Reading side-chain replacements in a minibinder against a GIY-YIG domain-containing protein

The target is a bacterial GIY-YIG domain-containing protein.

Target sequence: MRLDIEWRRLIFLRDASRENLIYNMAVDRLRATAGVYIFGRRWGNQFEALYVGKARNIRGRVRGQLNNLRVMQHLRNAKTGRRFILTGNVITKPGQQLEKCLVLVERALIRYFLSEGHDLVNMQGTRLRRHELLFSGDYPRRFIPRLMFVEKGKGK

Starting binder sequence: MTPIEREAVRVARAITPELTVEQARRAYRAFLRSARARGIDPDADPMGFIFTFAISAFAEVEERRQ

Computed backbone of the complex, before any changes:
């Protein structure tokens, strides 16, 4: 299926230790629509994704995540760089189920960032990992791909 | 290939390794033609455009598995 995703400009988080939070932002700058969000860090022209989430209401979910100590501590404990949020609104078409689209977008982003070596965590603050199978030699590429990813903990 | 097409193919295959380079290239070119017909400018947000393409390609593969 073809997915429509409206990416928004990156918004930097600010230190909020004086507010009894690790980071904060003006969450009203986020849309109260369905989509995905990425917490990460930027240094120079480099980026690392640190957390990927989905929500039916990005604004409400992010407001809650700013109080999620495990996720926010992961952001704080990461290497140098400015912490940010990047959001993508998911726009469904007739016949598309929103929750299925959100799951697919979230999974695709997680697969990408893990393949790039990013230090992602889940909602429980557990680092995500996957197994990589790299095939070599002279074999039919239409039969076995050069690189295969096996997700941990999904089984199905 | 243009630099943008090369990066789109790379990202799509990082998400969906079962796509061949040629399959990803054909999918990208179709996606680009459709986007231009709808008045979407890929150069306004190249990385957002690439990710939208690559995620859509992943969703297509996943839907066929169902």
């Amino acid at each position: 299926m073809r997915l429509d995703i409206e990416w928004r400009r990156l918004i930097f988080l600010r230190d909020a230790s004086r507010e009894n939070l690790i980071y904060n932002m003006a969450v009203d700058r986020l849309r109260a629509t369905a989509g995905v969000y990425i917490f990460g860090r930027r240094w120079g022209n480099q980026f690392e994704a640190l957390y990927v989430g989905k929500a039916r209401n990005i604004r409400g979910r992010v407001r809650g995540q700013l109080n999620n100590l495990r996720v926010m501590q992961h952001l704080r404990n990461a290497k140098t760089g400015r912490r940010f949020i990047l959001t993508g609104n998911v726009i469904t078409k007739p016949g598309q189920q929103l929750e299925k689209c959100l799951v697919l977008v979230e999974r695709a982003l997680i697969r990408y960032f893990l393949s790039e070596g990013h230090d992602l965590v889940n909602m429980q603050g557990t680092r995500l990992r996957r197994h990589e199978l790299l095939f070599s030699g002279d074999y039919p590429r239409r039969f076995i791909p050069r690189l295969m990813f096996v997700e941990k903990g999904k089984g199905k | 290939m243009t630099p943008i097409e090369r990066e789109a193919v790379r990202v799509a295959r990082a998400i969906t390794p079962e796509l061949t380079v040629e399959q990803a290239r054909r999918a990208y070119r179709a996606f680009l033609r459709s986007a231009r017909a709808r008045g979407i400018d890929p150069d306004a947000d190249p990385m957002g455009f690439i990710f939208t393409f690559a995620i859509s390609a992943f969703a297509e593969v996943e839907e066929r598995r169902q």

Every structure and binding effect described here is predicted by computation, not measured.

1. Ile15, in the binder's first helix, rests against target Ala108 and Tyr112, and its backbone hydrogen-bonds to Arg111. Should Ile15Asn go into the affinity-maturation round? Prediction: No; it seems to undermine binding severely. The candidate cannot be placed reliably on the target. Asparagine has the same backbone atoms, so the likely problem is a polar amide where the target helix offers a hydrophobic surface. The starting design remains the running best.

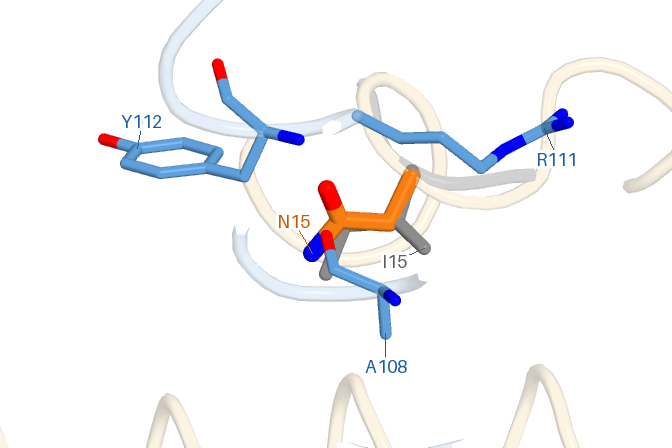
Ile15Asn laid onto the earlier design's pose, with the old side chain gray, the new one orange, and target Ala108, Arg111 and Tyr112 blue. The close-ups each come from a single predicted structure, whose polar contacts are dashed; only those that persist from model to model count as bonds in the text.

2. Thr52, in the binder's third helix, only grazes target Leu3 and Ile5. Would you expect Thr52Gly to destabilise the binder–target complex? Prediction: Yes, the complex is likely destabilised. Glycine retains just a faint contact with Leu3. Its flexibility may also weaken the helix, which could matter more than the small loss of contact. Thr52 stays.

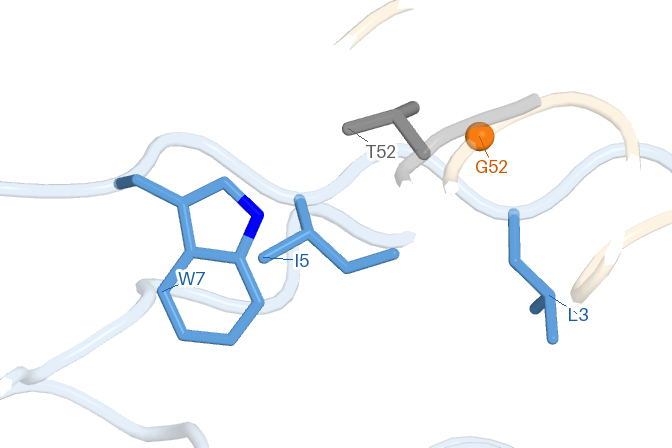
Thr52Gly with target Leu3, Ile5 and Trp7.

3. Phe58, in the binder's third helix, nestles among target Leu104, Arg107, Ala108 and Arg111. How would you characterise the impact of Phe58Trp on the bound state? Prediction: The bound state is strongly destabilised in the model. No dependable binding arrangement emerges. The larger indole ring probably overfills a site that suits a phenyl ring, and Phe58 is kept.

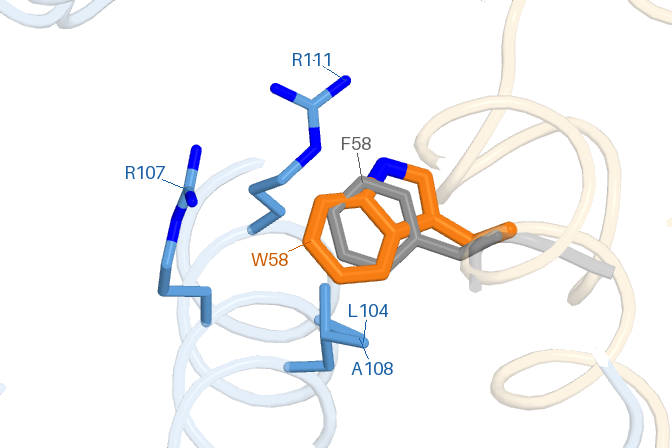
Phe58Trp with target Leu104, Arg107, Ala108 and Arg111.

4. Val11, in the binder's first helix, lies against target Tyr112. True or false: with Val11Trp, the binder no longer binds the target as well as the running best. Prediction: True, it is expected to bind far less well. Its position on the target becomes uncertain. A broad, rigid ring system may be hard to accommodate between this helix and Tyr112. The replacement is dropped.

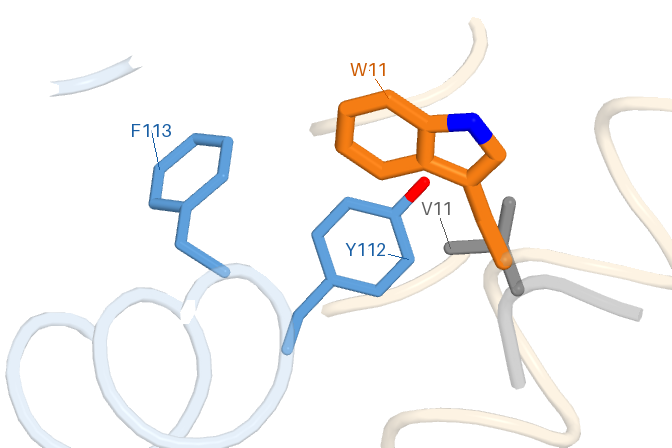
Val11Trp with target Tyr112 and Phe113.

5. On the binder, first-helix Ala14 touches target Tyr112, loop residue Asp45 has no lasting partner, and Phe58 meets target Leu104, Arg107, Ala108 and Arg111. Relative to the running best, would Ala14Tyr/Asp45Tyr/Phe58Tyr be expected to raise or lower binding? Prediction: Lower it sharply, most likely. The model gives no trustworthy complex. Crowding at position 14 or an awkward hydroxyl at 58 is plausible, but no single replacement can be blamed, and none is kept.

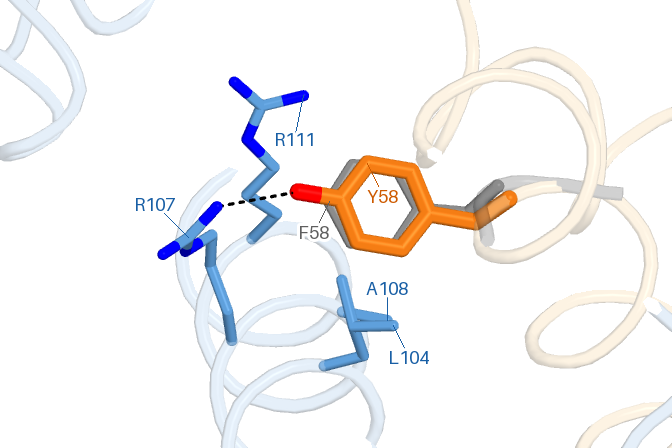
Phe58Tyr with target Leu104, Arg107, Ala108 and Arg111.

6. Gly48, in the binder's third helix, makes only glancing contact with target Trp7. Should Gly48Met go into the affinity-maturation round? Prediction: Yes; it seems to boost binding greatly. Methionine reaches Trp7 and Leu86 on the target's strands, and the binder shifts, with its Arg38 gaining a salt bridge to target Asp4. The flexible, nonpolar side chain probably covers surface that glycine leaves bare, and may steady the helix too. This candidate becomes the running best.

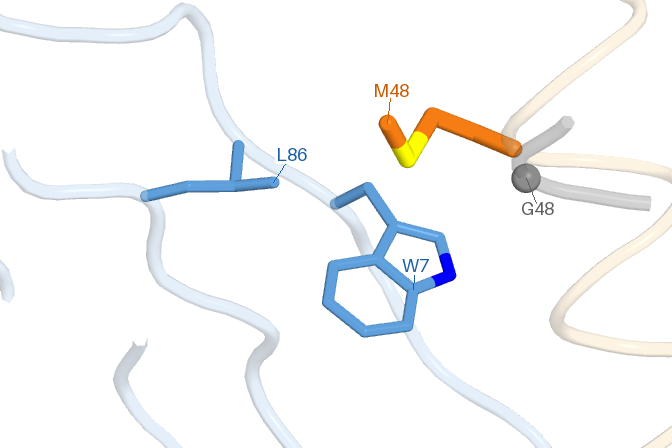
Gly48Met with target Trp7 and Leu86.

7. Binder Ala14 and third-helix Phe51 both lean on target Tyr112, while Glu63, late in the third helix, touches target Met1 and hydrogen-bonds to its backbone. Would you expect Ala14Ser/Phe51Met/Glu63Leu to destabilise the complex? Prediction: Yes, it is likely destabilised. In a shifted pose, Ser14 brushes target Ser115, Met51 meets Trp7, Leu109, Tyr112 and Phe113, and Leu63 meets Lys100 and Leu104. Binder Arg10 loses its hydrogen bond to Tyr112. The new packing may not repay the lost interactions, though the replacements cannot be judged separately. All are set aside.

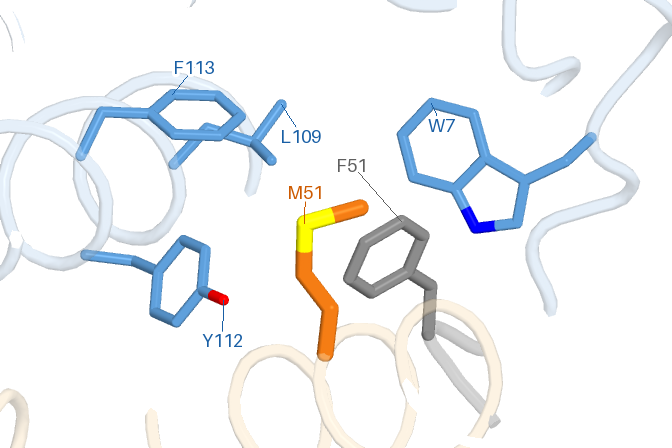
Phe51Met with target Trp7, Leu109, Tyr112 and Phe113.

8. Pro17, in the loop after the binder's first helix, lightly touches target Arg111. How would you characterise the impact of Pro17Asp on the bound state? Prediction: The modelled bound state is destabilised. The pose moves, and aspartate likewise only skims Arg111, forming no salt bridge despite the opposite charges. The contacts do not explain the decline; proline's rigidity may help shape the loop. Pro17 stays.

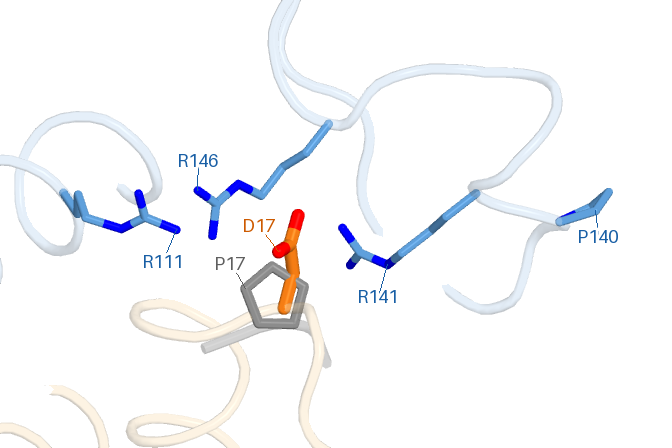
Pro17Asp with target Arg111, Pro140, Arg141 and Arg146.

9. Ser56, in the binder's third helix, hydrogen-bonds to the backbone of target Leu3. True or false: with Ser56Val, the binder no longer binds as well as the running best. Prediction: True, predicted binding is much weaker. Valine presses against target Met1 and Leu3, but its side chain cannot hydrogen-bond. As the binder shifts, its Ala59 leaves Leu3 and its Glu63 loses the bond to Met1. This stretch of target backbone apparently needs a polar partner, and valine is not adopted.

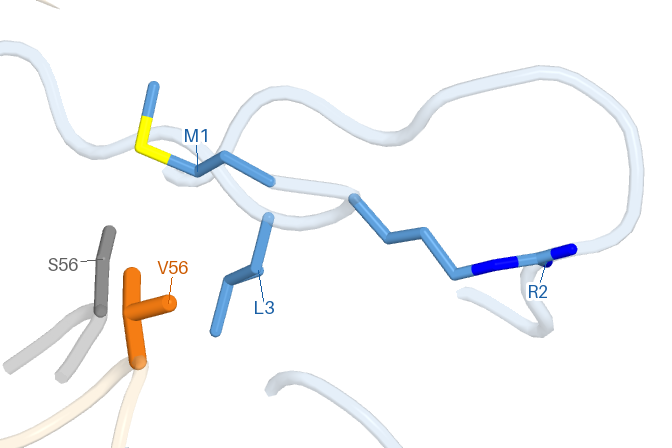
Ser56Val with target Met1, Arg2 and Leu3.

10. The methyl group of binder Ala14 sits against target Tyr112. Relative to the running best, would Ala14Gly be expected to raise or lower binding? Prediction: Lower it greatly, most likely. No reliable bound position is found. Glycine removes the methyl group and favors helices much less than alanine does, so both packing and the first helix may suffer. Ala14 is retained.

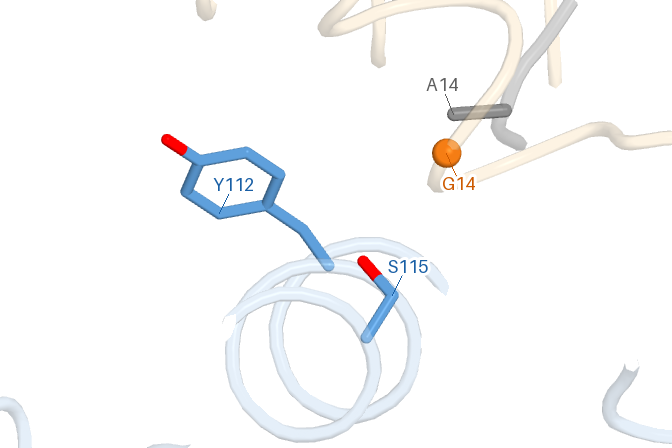
Ala14Gly with target Tyr112 and Ser115.

11. Binder Val11 contacts target Tyr112, Glu63 holds target Met1 through packing and a backbone hydrogen bond, and the binder's terminal Gln66 has no consistent partner. Should Val11Glu/Glu63Phe/Gln66Ser go into the affinity-maturation round? Prediction: No; the set seems to undermine binding badly. The binder sits differently: Glu11 has no stable contact, Phe63 lies against target Leu3, Cys101 and Leu104, and Ser66 touches Leu104. Placing a charge at a hydrophobic contact and releasing Met1 could both contribute. The running best is unchanged.

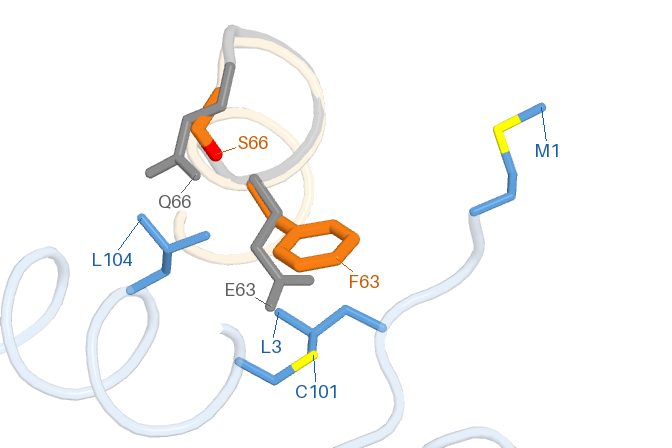
Glu63Phe/Gln66Ser, with the old binder laid onto the new pose, beside target Met1, Leu3, Cys101 and Leu104.

12. Binder Ser56 offers its hydroxyl to the backbone of target Leu3. Would you expect Ser56Asn to destabilise the complex? Prediction: No, the complex is likely stabilised. With a shift in pose, asparagine keeps the hydrogen bond and also fits against Leu3. The contrast with valine suggests that extra packing helps here provided the polar link survives. Asn56 joins Met48 in the running best.

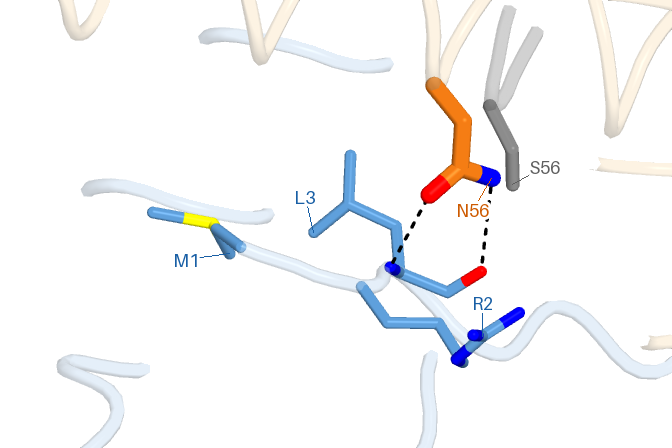
Ser56Asn with target Met1, Arg2 and Leu3.

13. Binder Val11 and Phe51 touch target Tyr112, and Ser34, in the binder's second helix, hydrogen-bonds to target Arg2. How would you characterise the impact of Val11Met/Ser34Glu/Phe51Leu on the bound state? Prediction: The computed bound state is stabilised. Met11 stays on Tyr112, Leu51 meets target Leu109, and Glu34 touches target Met1 and hydrogen-bonds to its backbone. The shifted binder also brings Arg38 and Ile40 against Met1 and Glu63 against Arg2, while Arg10 and Ala14 lose their respective hydrogen bond and packing with Tyr112. A closer fit around the target's N-terminus may explain the gain, but the credit belongs to the set, which enters the running best.

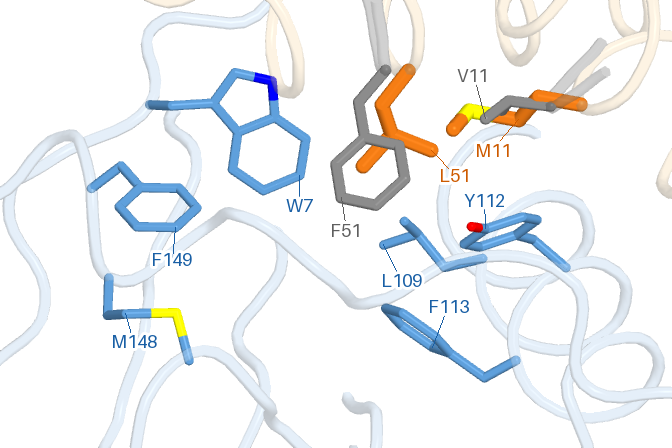
Val11Met/Phe51Leu with target Trp7, Leu109, Tyr112, Phe113, Met148 and Phe149.

14. Binder Arg10, Arg38 and Glu62, in the first, second and third helices, form salt bridges with target Glu116, Asp4 and Arg107, respectively. Arg38 also touches target Met1, and Glu62 touches Leu104. True or false: with Arg10Leu/Arg38Val/Glu62Tyr, the binder no longer binds as well as the running best. Prediction: True, it is expected to bind far less well. Leu10 and Val38 find no steady partners, and Tyr62 keeps only Leu104. The pose shifts, and binder Glu34 and Ile40 lose their packing against Met1. Removing these charge pairs together may be costly, though the new side chains could also be responsible. None is kept.

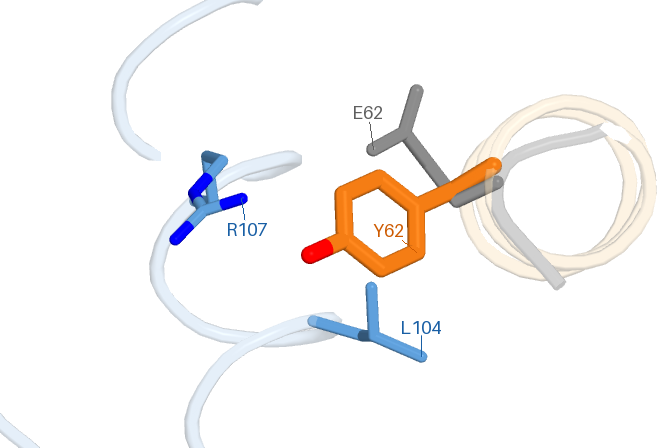
Glu62Tyr with target Leu104 and Arg107.

15. Met48, in the binder's third helix, lies against target Trp7. Relative to the running best, would Met48Arg be expected to raise or lower binding? Prediction: Lower it, most likely. Arginine still contacts Trp7 and adds a hydrogen bond to the backbone of target Arg8. However, binder Phe31 and Glu34 move from target Met1 to Arg2, and binder Arg38 approaches that residue's like charge. This rearrangement may outweigh the new bond, so an uncharged side chain seems the better fit. Met48 stays.

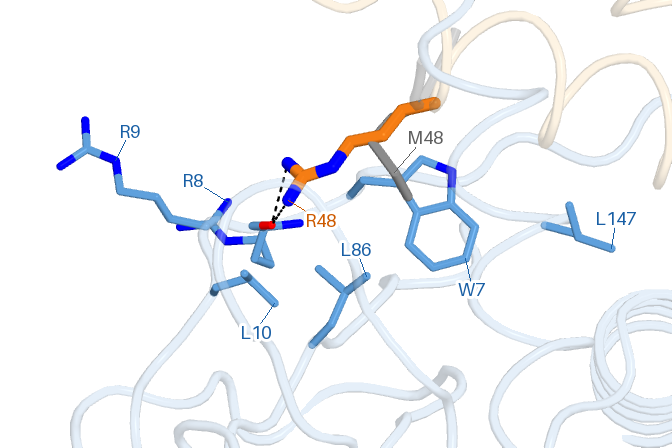
Met48Arg with target Trp7, Arg8, Arg9, Leu10, Leu86 and Leu147.

16. Binder Glu62, in the third helix, rests on target Leu104 and pairs with Arg107. Should Glu62Ser go into the affinity-maturation round? Prediction: Optional; modelled binding seems essentially unaffected. Serine loses the salt bridge and scarcely reaches Leu104. The charge pair may bring little net benefit because water competes for both partners. The running best keeps Glu62.

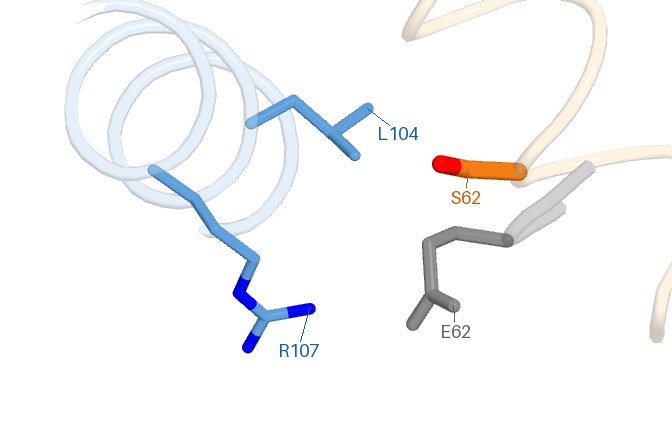
Glu62Ser with target Leu104 and Arg107.

17. Binder Arg38, in the second helix, touches target Met1, pairs with Asp4 and lies near the positive Lys93. Would you expect Arg38Leu to destabilise the complex? Prediction: No, complex stability likely stays about the same. Leucine makes no lasting contact, but relief from Lys93 repulsion may offset the losses. Losing either the Arg38 or the Glu62 salt bridge alone thus seems insufficient to explain candidate 14. Arg38 remains.

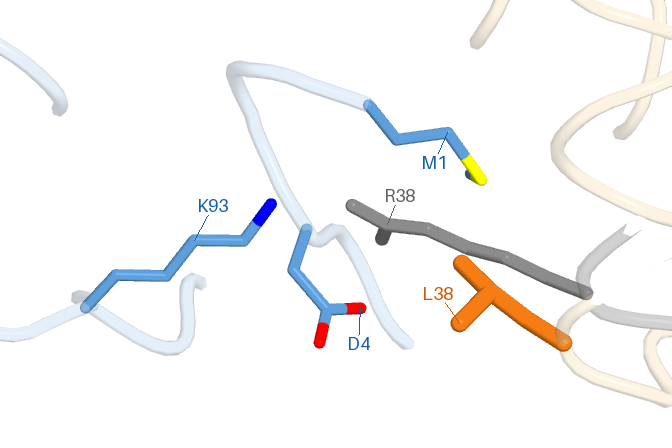
Arg38Leu with target Met1, Asp4 and Lys93.

The overall best is candidate 13, which carries Val11Met/Ser34Glu/Gly48Met/Phe51Leu/Ser56Asn. It is predicted to bind far better than the starting design, with a confidently modelled interface.

Final binder sequence: MTPIEREAVRMARAITPELTVEQARRAYRAFLREARARGIDPDADPMMFILTFAINAFAEVEERRQ

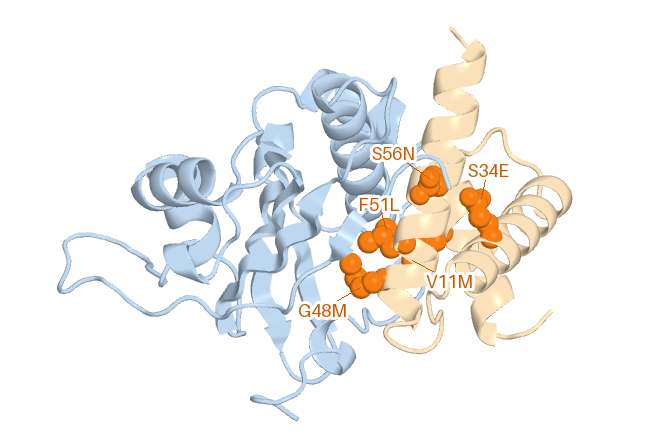
The whole final complex, with the target pale blue, the binder pale orange and the side chains that differ from the start as orange spheres.

Against the target helix, the predictions favor well-fitted hydrophobic side chains: binder Ile15 on Ala108, Arg111 and Tyr112, and Phe58 among Leu104, Arg107, Ala108 and Arg111. Binder Ile55, never varied, spans that helix and target Ile5. The clearest individual gains come from a flexible, nonpolar methionine at 48, against target Trp7, and a polar asparagine at 56, which in the final model bonds to the backbone of target Arg2 and Leu3. Binder Met11, Glu34 and Leu51 are favored as a group, meeting target Tyr112, Met1 and Leu109.

The predictions disfavor tryptophan at binder positions 11 and 58, asparagine at 15, glycine at 14 and 52, aspartate in place of Pro17, arginine at 48 and valine at 56. They tolerate the loss of the salt bridge at either 38 or 62, but favor keeping the charged residues at 10, 38 and 62 over replacing them all at once.